The target is the small subunit of 3-isopropylmalate dehydratase.

Target sequence: MIQGRAHIFGDNINTDYIIAGKYTKTLDHTVWVEHLFEDISPGFSKKIQPGDFVVAGRNFGCGSSREQAPVALKYAGVGAVLAKSFARIFFRNAINLGVPVIVCNTDDIHDLDQLRIDLSTQRIFNLTTNQIIPMEPLPDVMIRILSAGGLTPYLKQHKSFDISGRR

Starting minibinder sequence: GREELRKRFKLMTENFEDFKIVMKLLLDEDDFVRIISIAEKFQAAGNQFSGLSDDEIEVVRKVVNKVERIRQ

Computed backbone of the complex, before any changes:
């Protein structure tokens, strides 16, 4: 169960808008968090609370395949990114880092709406509007990867990829 | 040994759909396509290396080792 407020962005949020390249010259993640979305949402790091959601339109994470973008979202405490679609490499990198990425129709989610997401049942609840929003299903193993905190923790916990765990 | 490698690869590929998803997350596209092709041959041969070339077995070794290094 993930619960938090929605922060609304548009289409084509490229990785430079998520975290500008000038800040990725350091390995200090606190710098990345402090300047998250700086050009399109000044002061975002002060608005967000742990568990809040980034909600966007089409093609979130487009542009360069900058791994710093999903890392910045993770350390900022973003509970999930909801978008109409994601750039393929961003989606892969987010899953690998344990950042939930959820494809859904975001048109009826408004700024600061309270959302609850249950990854085990793959359901999105908009508590402000009392609506359930369908999400594009993720394969069960991806849900388990996210629940483990990413691909590396998942592989450390599982000696085979069989979910039943007995072989 | 080759038998230990075979046993480990057999375990990795038992749930083939999960194996594909994990390999797609772990490997770049070229390596992904290659390991899936090899795993299909392996399973078709009854979880044996008998239908694989030495080069293909070395690809298996590299992938198994990559996963094992992560687990350590």
């Amino acid at each position: 169960m993930i619960q938090g407020r929605a922060h609304i962005f548009g289409d084509n949020i490229n990785t430079d808008y998520i975290i500008a390249g000038k800040y990725t010259k350091t390995l200090d993640h606190t710098v990345w968090v402090e300047h998250l979305f700086e050009d399109i949402s000044p002061g975002f790091s002060k608005k967000i609370q742990p568990g809040d959601f980034v909600v966007a339109g089409r093609n979130f994470g487009c542009g360069s395949s900058r791994e710093q973008a999903p890392v910045a979202l993770k350390y900022a405490g973003v509970g999930a990114v909801l978008a109409k679609s994601f750039a393929r490499i961003f989606f892969r990198n987010a899953i690998n880092l344990g950042v939930p990425v959820i494809v859904c129709n975001t048109d009826d989610i408004h700024d600061l709406d309270q959302l609850r997401i249950d990854l085990s049942t793959q359901r999105i609840f908009n508590l402000t509007t009392n609506q359930i929003i369908p999400m594009e299903p993720l394969p069960d193993v991806m849900i388990r990867i996210l629940s483990a905190g990413g691909l590396t923790p998942y592989l450390k916990q599982h000696k085979s990829f069989d979910i039943s765990g007995r072989r | 040994g080759r038998e230990e490698l075979r046993k480990r690869f057999k375990l990795m590929t038992e749930n083939f759909e999960d194996f594909k998803i994990v390999m797609k997350l772990l490997l770049d596209e070229d390596d992904f396509v290659r390991i899936i092709s090899i795993a299909e041959k392996f399973q078709a041969a009854g979880n044996q290396f008998s239908g694989l070339s030495d080069d293909e077995i070395e690809v298996v070794r590299k992938v198994v080792n990559k996963v094992e290094r992560i687990r350590q």

Every structure and every effect described here comes from computational prediction rather than measurement.

The first trial, V22I, is predicted to enhance affinity. Val22, on the binder's second helix, only grazes a hydrophobic group of target residues: Val141, Ile145, Leu151, Tyr154 and Leu155. Isoleucine, one carbon larger, rests against the target's Val141 and Ile163, and probably fills the available space better. Binder Arg71 also gains contact with target Leu155. This variant becomes the current lead.

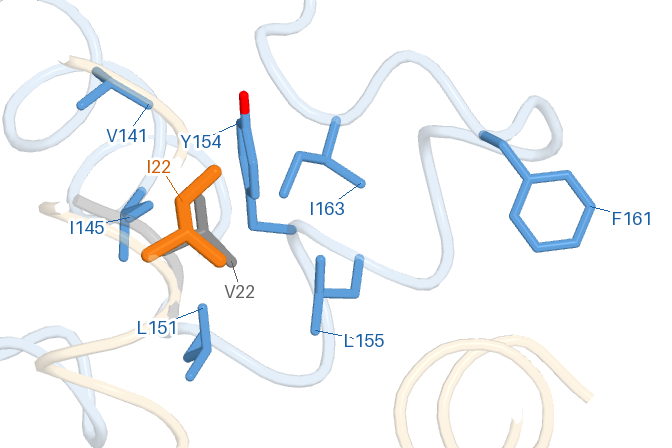
V22I, with the old side chain in gray, the new one in orange and target residues, including Val141 and Ile163, in blue. In every panel, a dashed line is a polar contact in that particular model; some don't hold up in repeat predictions, and the text doesn't count them.

With N15R, D18N and I70Q present, the binder's hold is expected to stay about the same. Asn18 gives up the aspartate's salt bridge to target Arg144 and hydrogen-bonds to the backbone of Phe161, while Arg15 forms a new salt bridge with target Asp162. Gln70 exchanges packing against target Thr152 for a hydrogen bond. Gains and losses may cancel, and the mutations are not kept.

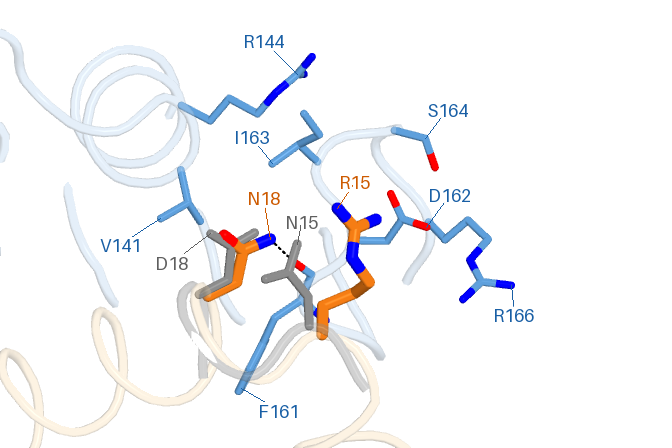
D18N and N15R beside target residues including Arg144, Phe161 and Asp162.

Calculations indicate that D18E, E29L and E68D together disfavor complex formation. Glu18 keeps the salt bridge to target Arg144 and adds a hydrogen bond to Tyr154. Leu29 cannot pair with target Arg88 as the glutamate does, and the shorter Asp68 loses a faint contact with target Phe161. The trial does not separate these effects.

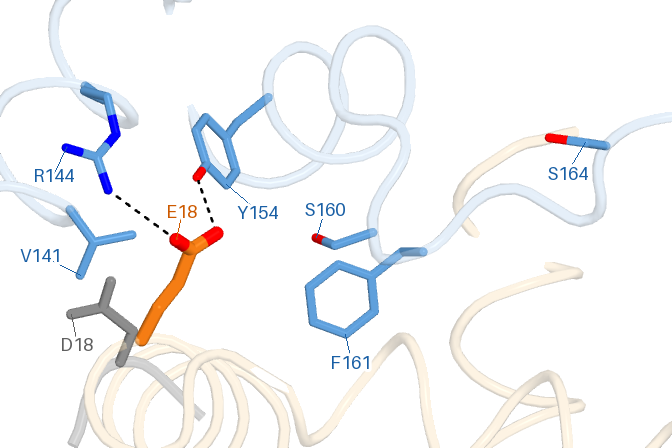
D18E with the target's Val141, Arg144 and Tyr154 among its neighbors.

For R8K, the predicted effect on binding is neutral. Arg8, on the binder's first helix, lies against target Phe161, whereas lysine finds no lasting partner. That contact appears dispensable, though the current lead retains arginine.

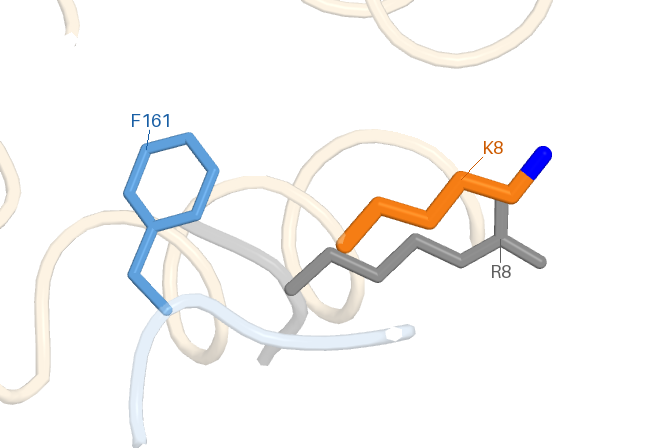
R8K next to the target's Phe161.

Variant L25H is modelled as sharply lowering affinity. Leu25, on the second helix, packs against the target's Arg92 and Ile95 while its backbone hydrogen-bonds to Arg92 and Asn96. Histidine preserves all of this and also presses on target Asn96 and Met142. The likely cost is burying a polar, rigid ring where an aliphatic chain fits, which added contact does not repay.

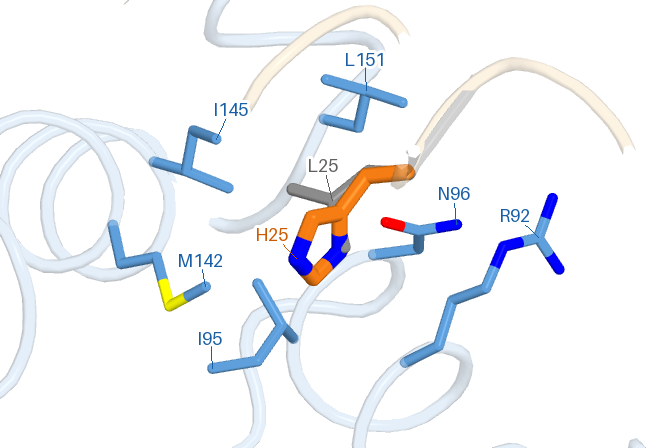
L25H among target residues including Arg92, Ile95, Asn96 and Met142.

When R8M, F19Y and E68P are combined, the binder's hold is expected to loosen greatly. In the current lead, Arg8 rests on target Phe161, and Phe19 and Glu68 only skim the target. The variant cannot be placed reliably, so its contacts are unknown. Proline lacks a backbone amide hydrogen and may disrupt the fourth helix, although the other mutations could contribute.

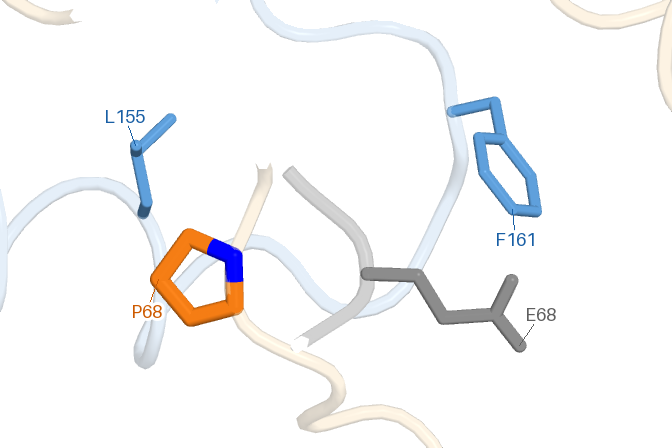
E68P near target Leu155 and Phe161, with the variant superimposed on the current lead's pose.

The calculations find that M23L, L27I and D28N strongly disfavor the complex. Leu27, in the loop after the second helix, makes a backbone hydrogen bond to target Arg92 that is absent with isoleucine. Positions 23 and 28 lose only marginal contacts. A change in loop shape is a plausible cause, and new packing by binder Phe19, Ile22 and Leu25 does not make up the loss.

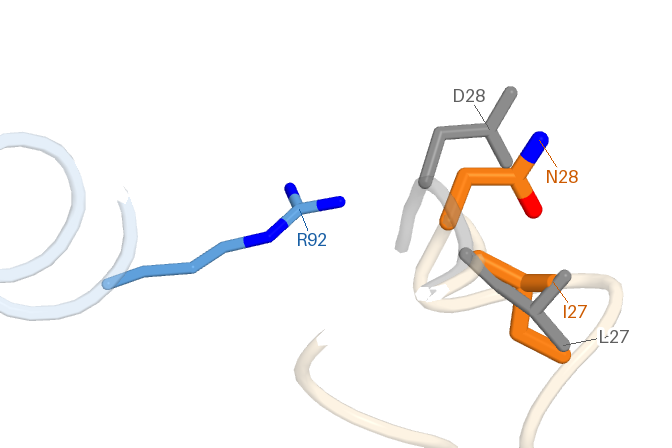
L27I and D28N alongside the target's Arg92.

The computed effect of V64A on binding is neutral. Shortening this fourth-helix side chain removes its contact with target Phe161, perhaps tolerably because other binder residues also reach that ring. The current lead keeps valine.

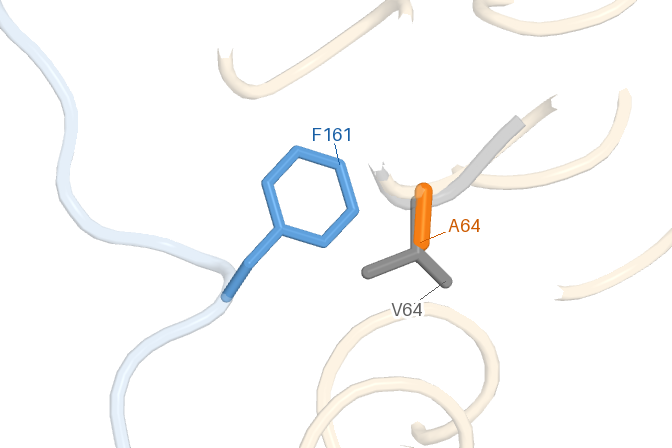
V64A and the target's Phe161.

The variant carrying D18A, I22T and R71V is predicted to have much lower affinity. Ala18 forfeits the salt bridge to target Arg144, and the smaller, polar Thr22 no longer packs against target Val141. Val71 cannot make the arginine's hydrogen bonds to the target backbone at Leu155 and His158. Any of these losses could matter.

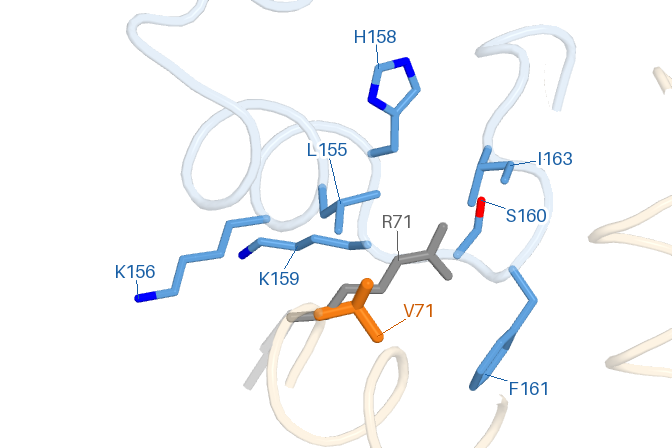
R71V facing target residues including Leu155, His158 and Lys159.

Provided E14K, E29D and R71Q are present, the binder's hold is predicted to tighten. Gln71, on the fourth helix, keeps the hydrogen bonds to the backbone of target Leu155 and His158 and lies against Lys159. A neutral amide may suit this lysine-bearing stretch better than another positive charge. Position 14 has no stable contact before or after, and Asp29 loses the salt bridge to target Arg88, so that bridge seems inessential. No mutation can be credited alone, and all three pass into the current lead.

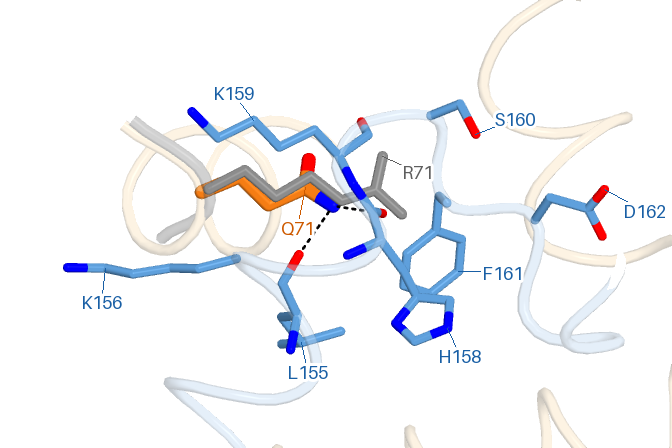
R71Q along the target segment that includes Leu155, His158 and Lys159.

By calculation, I22W strongly disfavors complex formation. Tryptophan reaches more of the target than isoleucine does, adding Ile145, Leu151, Tyr154 and Leu155. However, binder Asp18 loses contact with target Val141, and Gln71 loses its hydrogen bond to target Leu155. The indole probably overfills the site and displaces the neighboring interface.

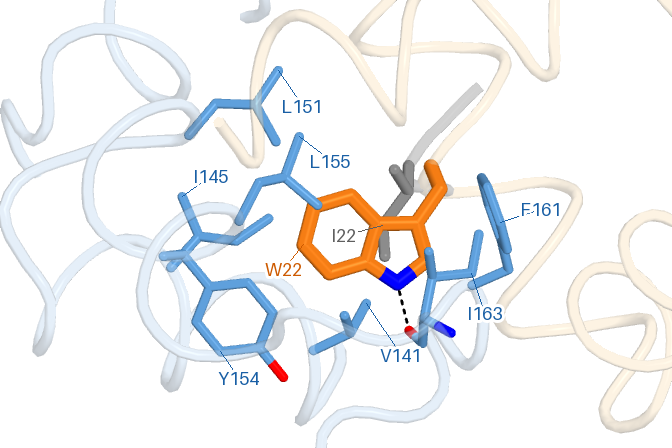
I22W amid target residues including Val141, Ile145, Leu151, Tyr154 and Leu155.

The predicted effect of L26Q is unfavorable for binding. Leu26, on the second helix, meets target Leu151. Glutamine keeps that contact and gains a backbone hydrogen bond to target Arg92, while the first helix engages target Phe161 more fully. Placing an amide against a leucine presumably costs more in lost hydration than these gains return.

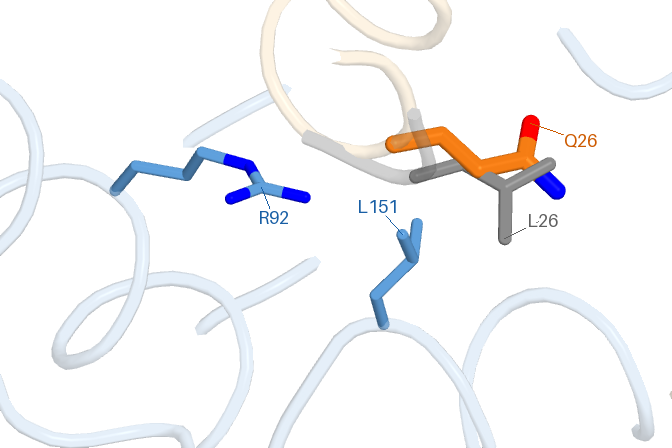
L26Q with the target's Arg92 and Leu151.

The combination of I21M, Q71R and Q72V is computed to lower affinity greatly. Met21 keeps the isoleucine's contacts with target Pro139 and Val141 but loses Met142. Arg71 adds contacts, yet returns a positive charge to the vicinity of target Lys159, and position 72 only brushes target Lys156 either way. Poorer packing at 21 and the charge at 71 are both possible causes.

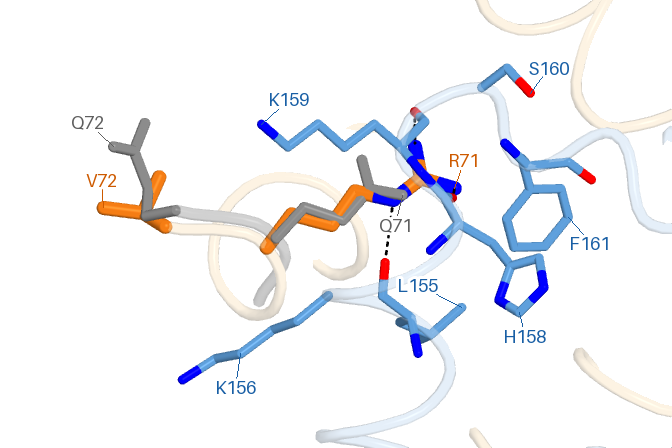
Q71R and Q72V near target residues including Leu155, Lys156 and Lys159.

With M12F in place, the predicted hold on the target is essentially unchanged. Both side chains reach from the first helix to target Phe161, and an aromatic partner for that ring offers no evident advantage. Methionine stays.

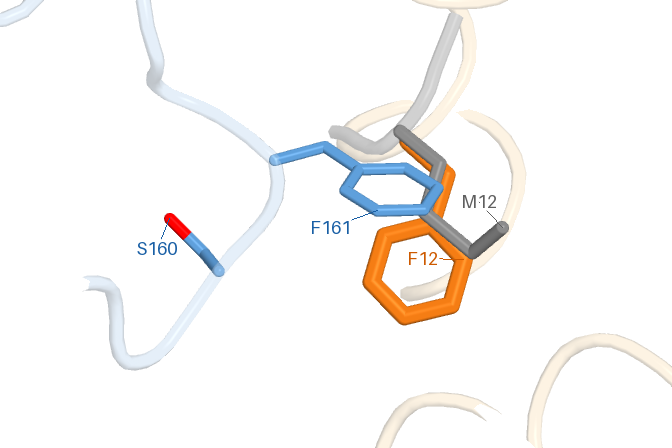
M12F beside the target's Ser160 and Phe161.

Calculations indicate that M23F, D29Y and E68K together favor complex formation. Phe23 packs against target Ile163, whereas methionine only grazes Phe161. Lys68 lies against target Phe161, where its long, cationic side chain may suit the aromatic ring better than glutamate does. Position 29 remains without a stable contact. Binder Arg8 and Leu11 also settle onto Phe161, and Met12 forms a hydrogen bond with it, backbone to backbone, although Ile22 loses touch with it. The gain may reflect better enclosure of this target loop, and all three mutations join the current lead.

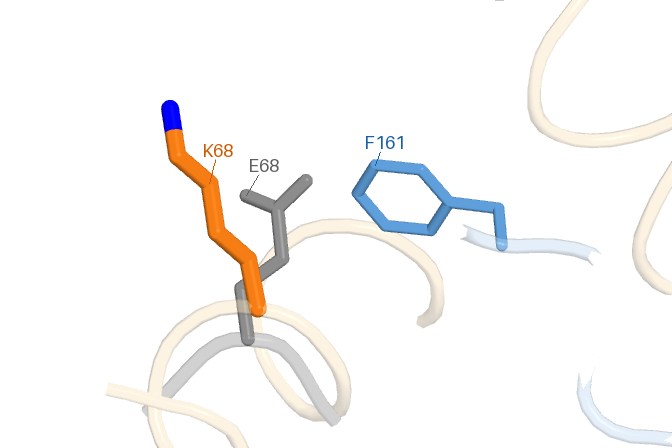
E68K next to the target's Phe161.

Applied to this current lead, L25H has an unfavorable predicted effect on binding. The backbone hydrogen bonds to target Arg92 and Asn96 again survive, but histidine lacks the packing that leucine now makes against Asn96. A penalty in two backgrounds suggests that the side chain itself is poorly matched to the site.

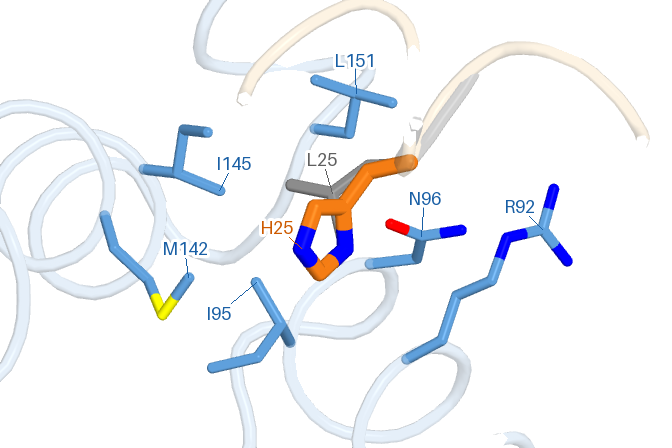
L25H with target residues including Arg92, Ile95 and Asn96.

The variant with N15G, L25F and Q72Y is modelled as having far lower affinity. Phe25 retains the backbone hydrogen bonds but trades packing against target Asn96 for Met142. Positions 15 and 72 lose glancing contacts with target Ser164 and Lys156. The result agrees with a poor fit for rings at 25, although glycine could also loosen the binder's first loop.

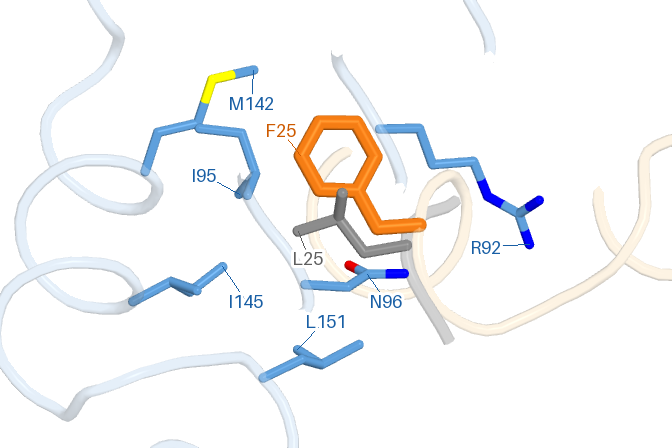
L25F among target residues including Arg92, Ile95 and Met142.

Given K14G, the binder is expected to hold about as well as before. In the current lead, Lys14 at the end of the first helix forms a salt bridge with target Asp162, which glycine removes. The pair may contribute little because water competes for both charges. Lysine is retained.

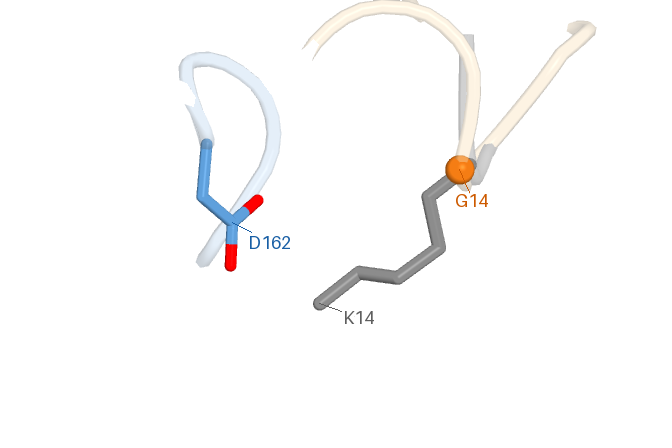
K14G and the target's Asp162.

In the calculations, M12Y, K24R and L27K strongly disfavor the complex. Tyr12 still touches target Phe161 but loses the backbone hydrogen bond, and binder Val64 and Lys68 lose their contacts with that ring. Arg24 leaves a positive charge near target Arg88. The backbone hydrogen bonds from binder positions 24, 25 and 27 to target Arg92 all disappear. Two regions are thus disturbed at once, and neither can be singled out.

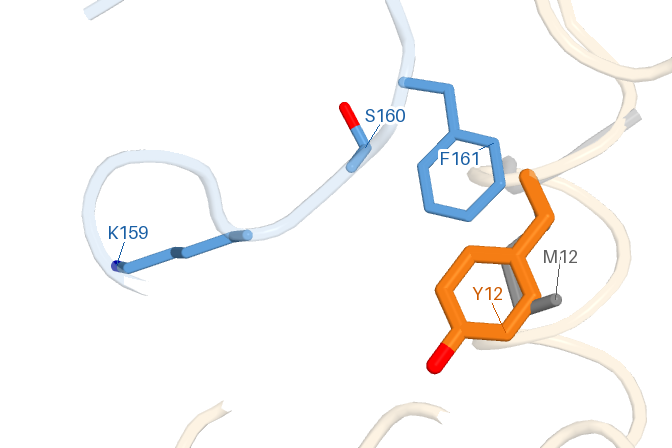
M12Y near the target's Lys159, Ser160 and Phe161.

The best design overall carries E14K, V22I, M23F, E29Y, E68K and R71Q relative to the start. It is predicted to bind far better than the starting design, and its interface is modelled with confidence.

Final sequence: GREELRKRFKLMTKNFEDFKIIFKLLLDYDDFVRIISIAEKFQAAGNQFSGLSDDEIEVVRKVVNKVKRIQQ

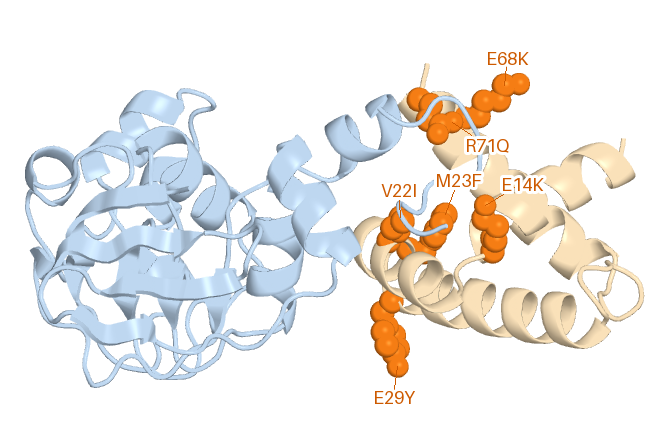
The whole final complex, with the target in pale blue, the binder in pale orange and side chains that differ from the start as orange spheres.

The predictions favor a binder whose second helix presents medium-sized aliphatic side chains to the target: Ile21 against Pro139, Val141 and Met142, Ile22 against Val141 and Ile163, Leu25 against Arg92 and Ile95, and Leu26 against Leu151. Single mutations give the clearest guidance. Isoleucine is preferred to both valine and tryptophan at 22, and leucine is preferred to histidine at 25 and to glutamine at 26.

Around this core, the favored design offers backbone hydrogen bonds to target Arg92 and Asn96, pairs Asp18 with target Arg144, and surrounds target Phe161 from the first and fourth helices. Phenylalanine at 23, lysine at 68 and a neutral hydrogen-bonding glutamine at 71 are supported only as parts of combinations. Binder positions 8, 12, 14 and 64 each tolerate the single substitution tried. The changes to avoid are excess bulk or polarity in the aliphatic core, even when they add contacts, and, less certainly, replacement of Leu27 or a proline in the fourth helix.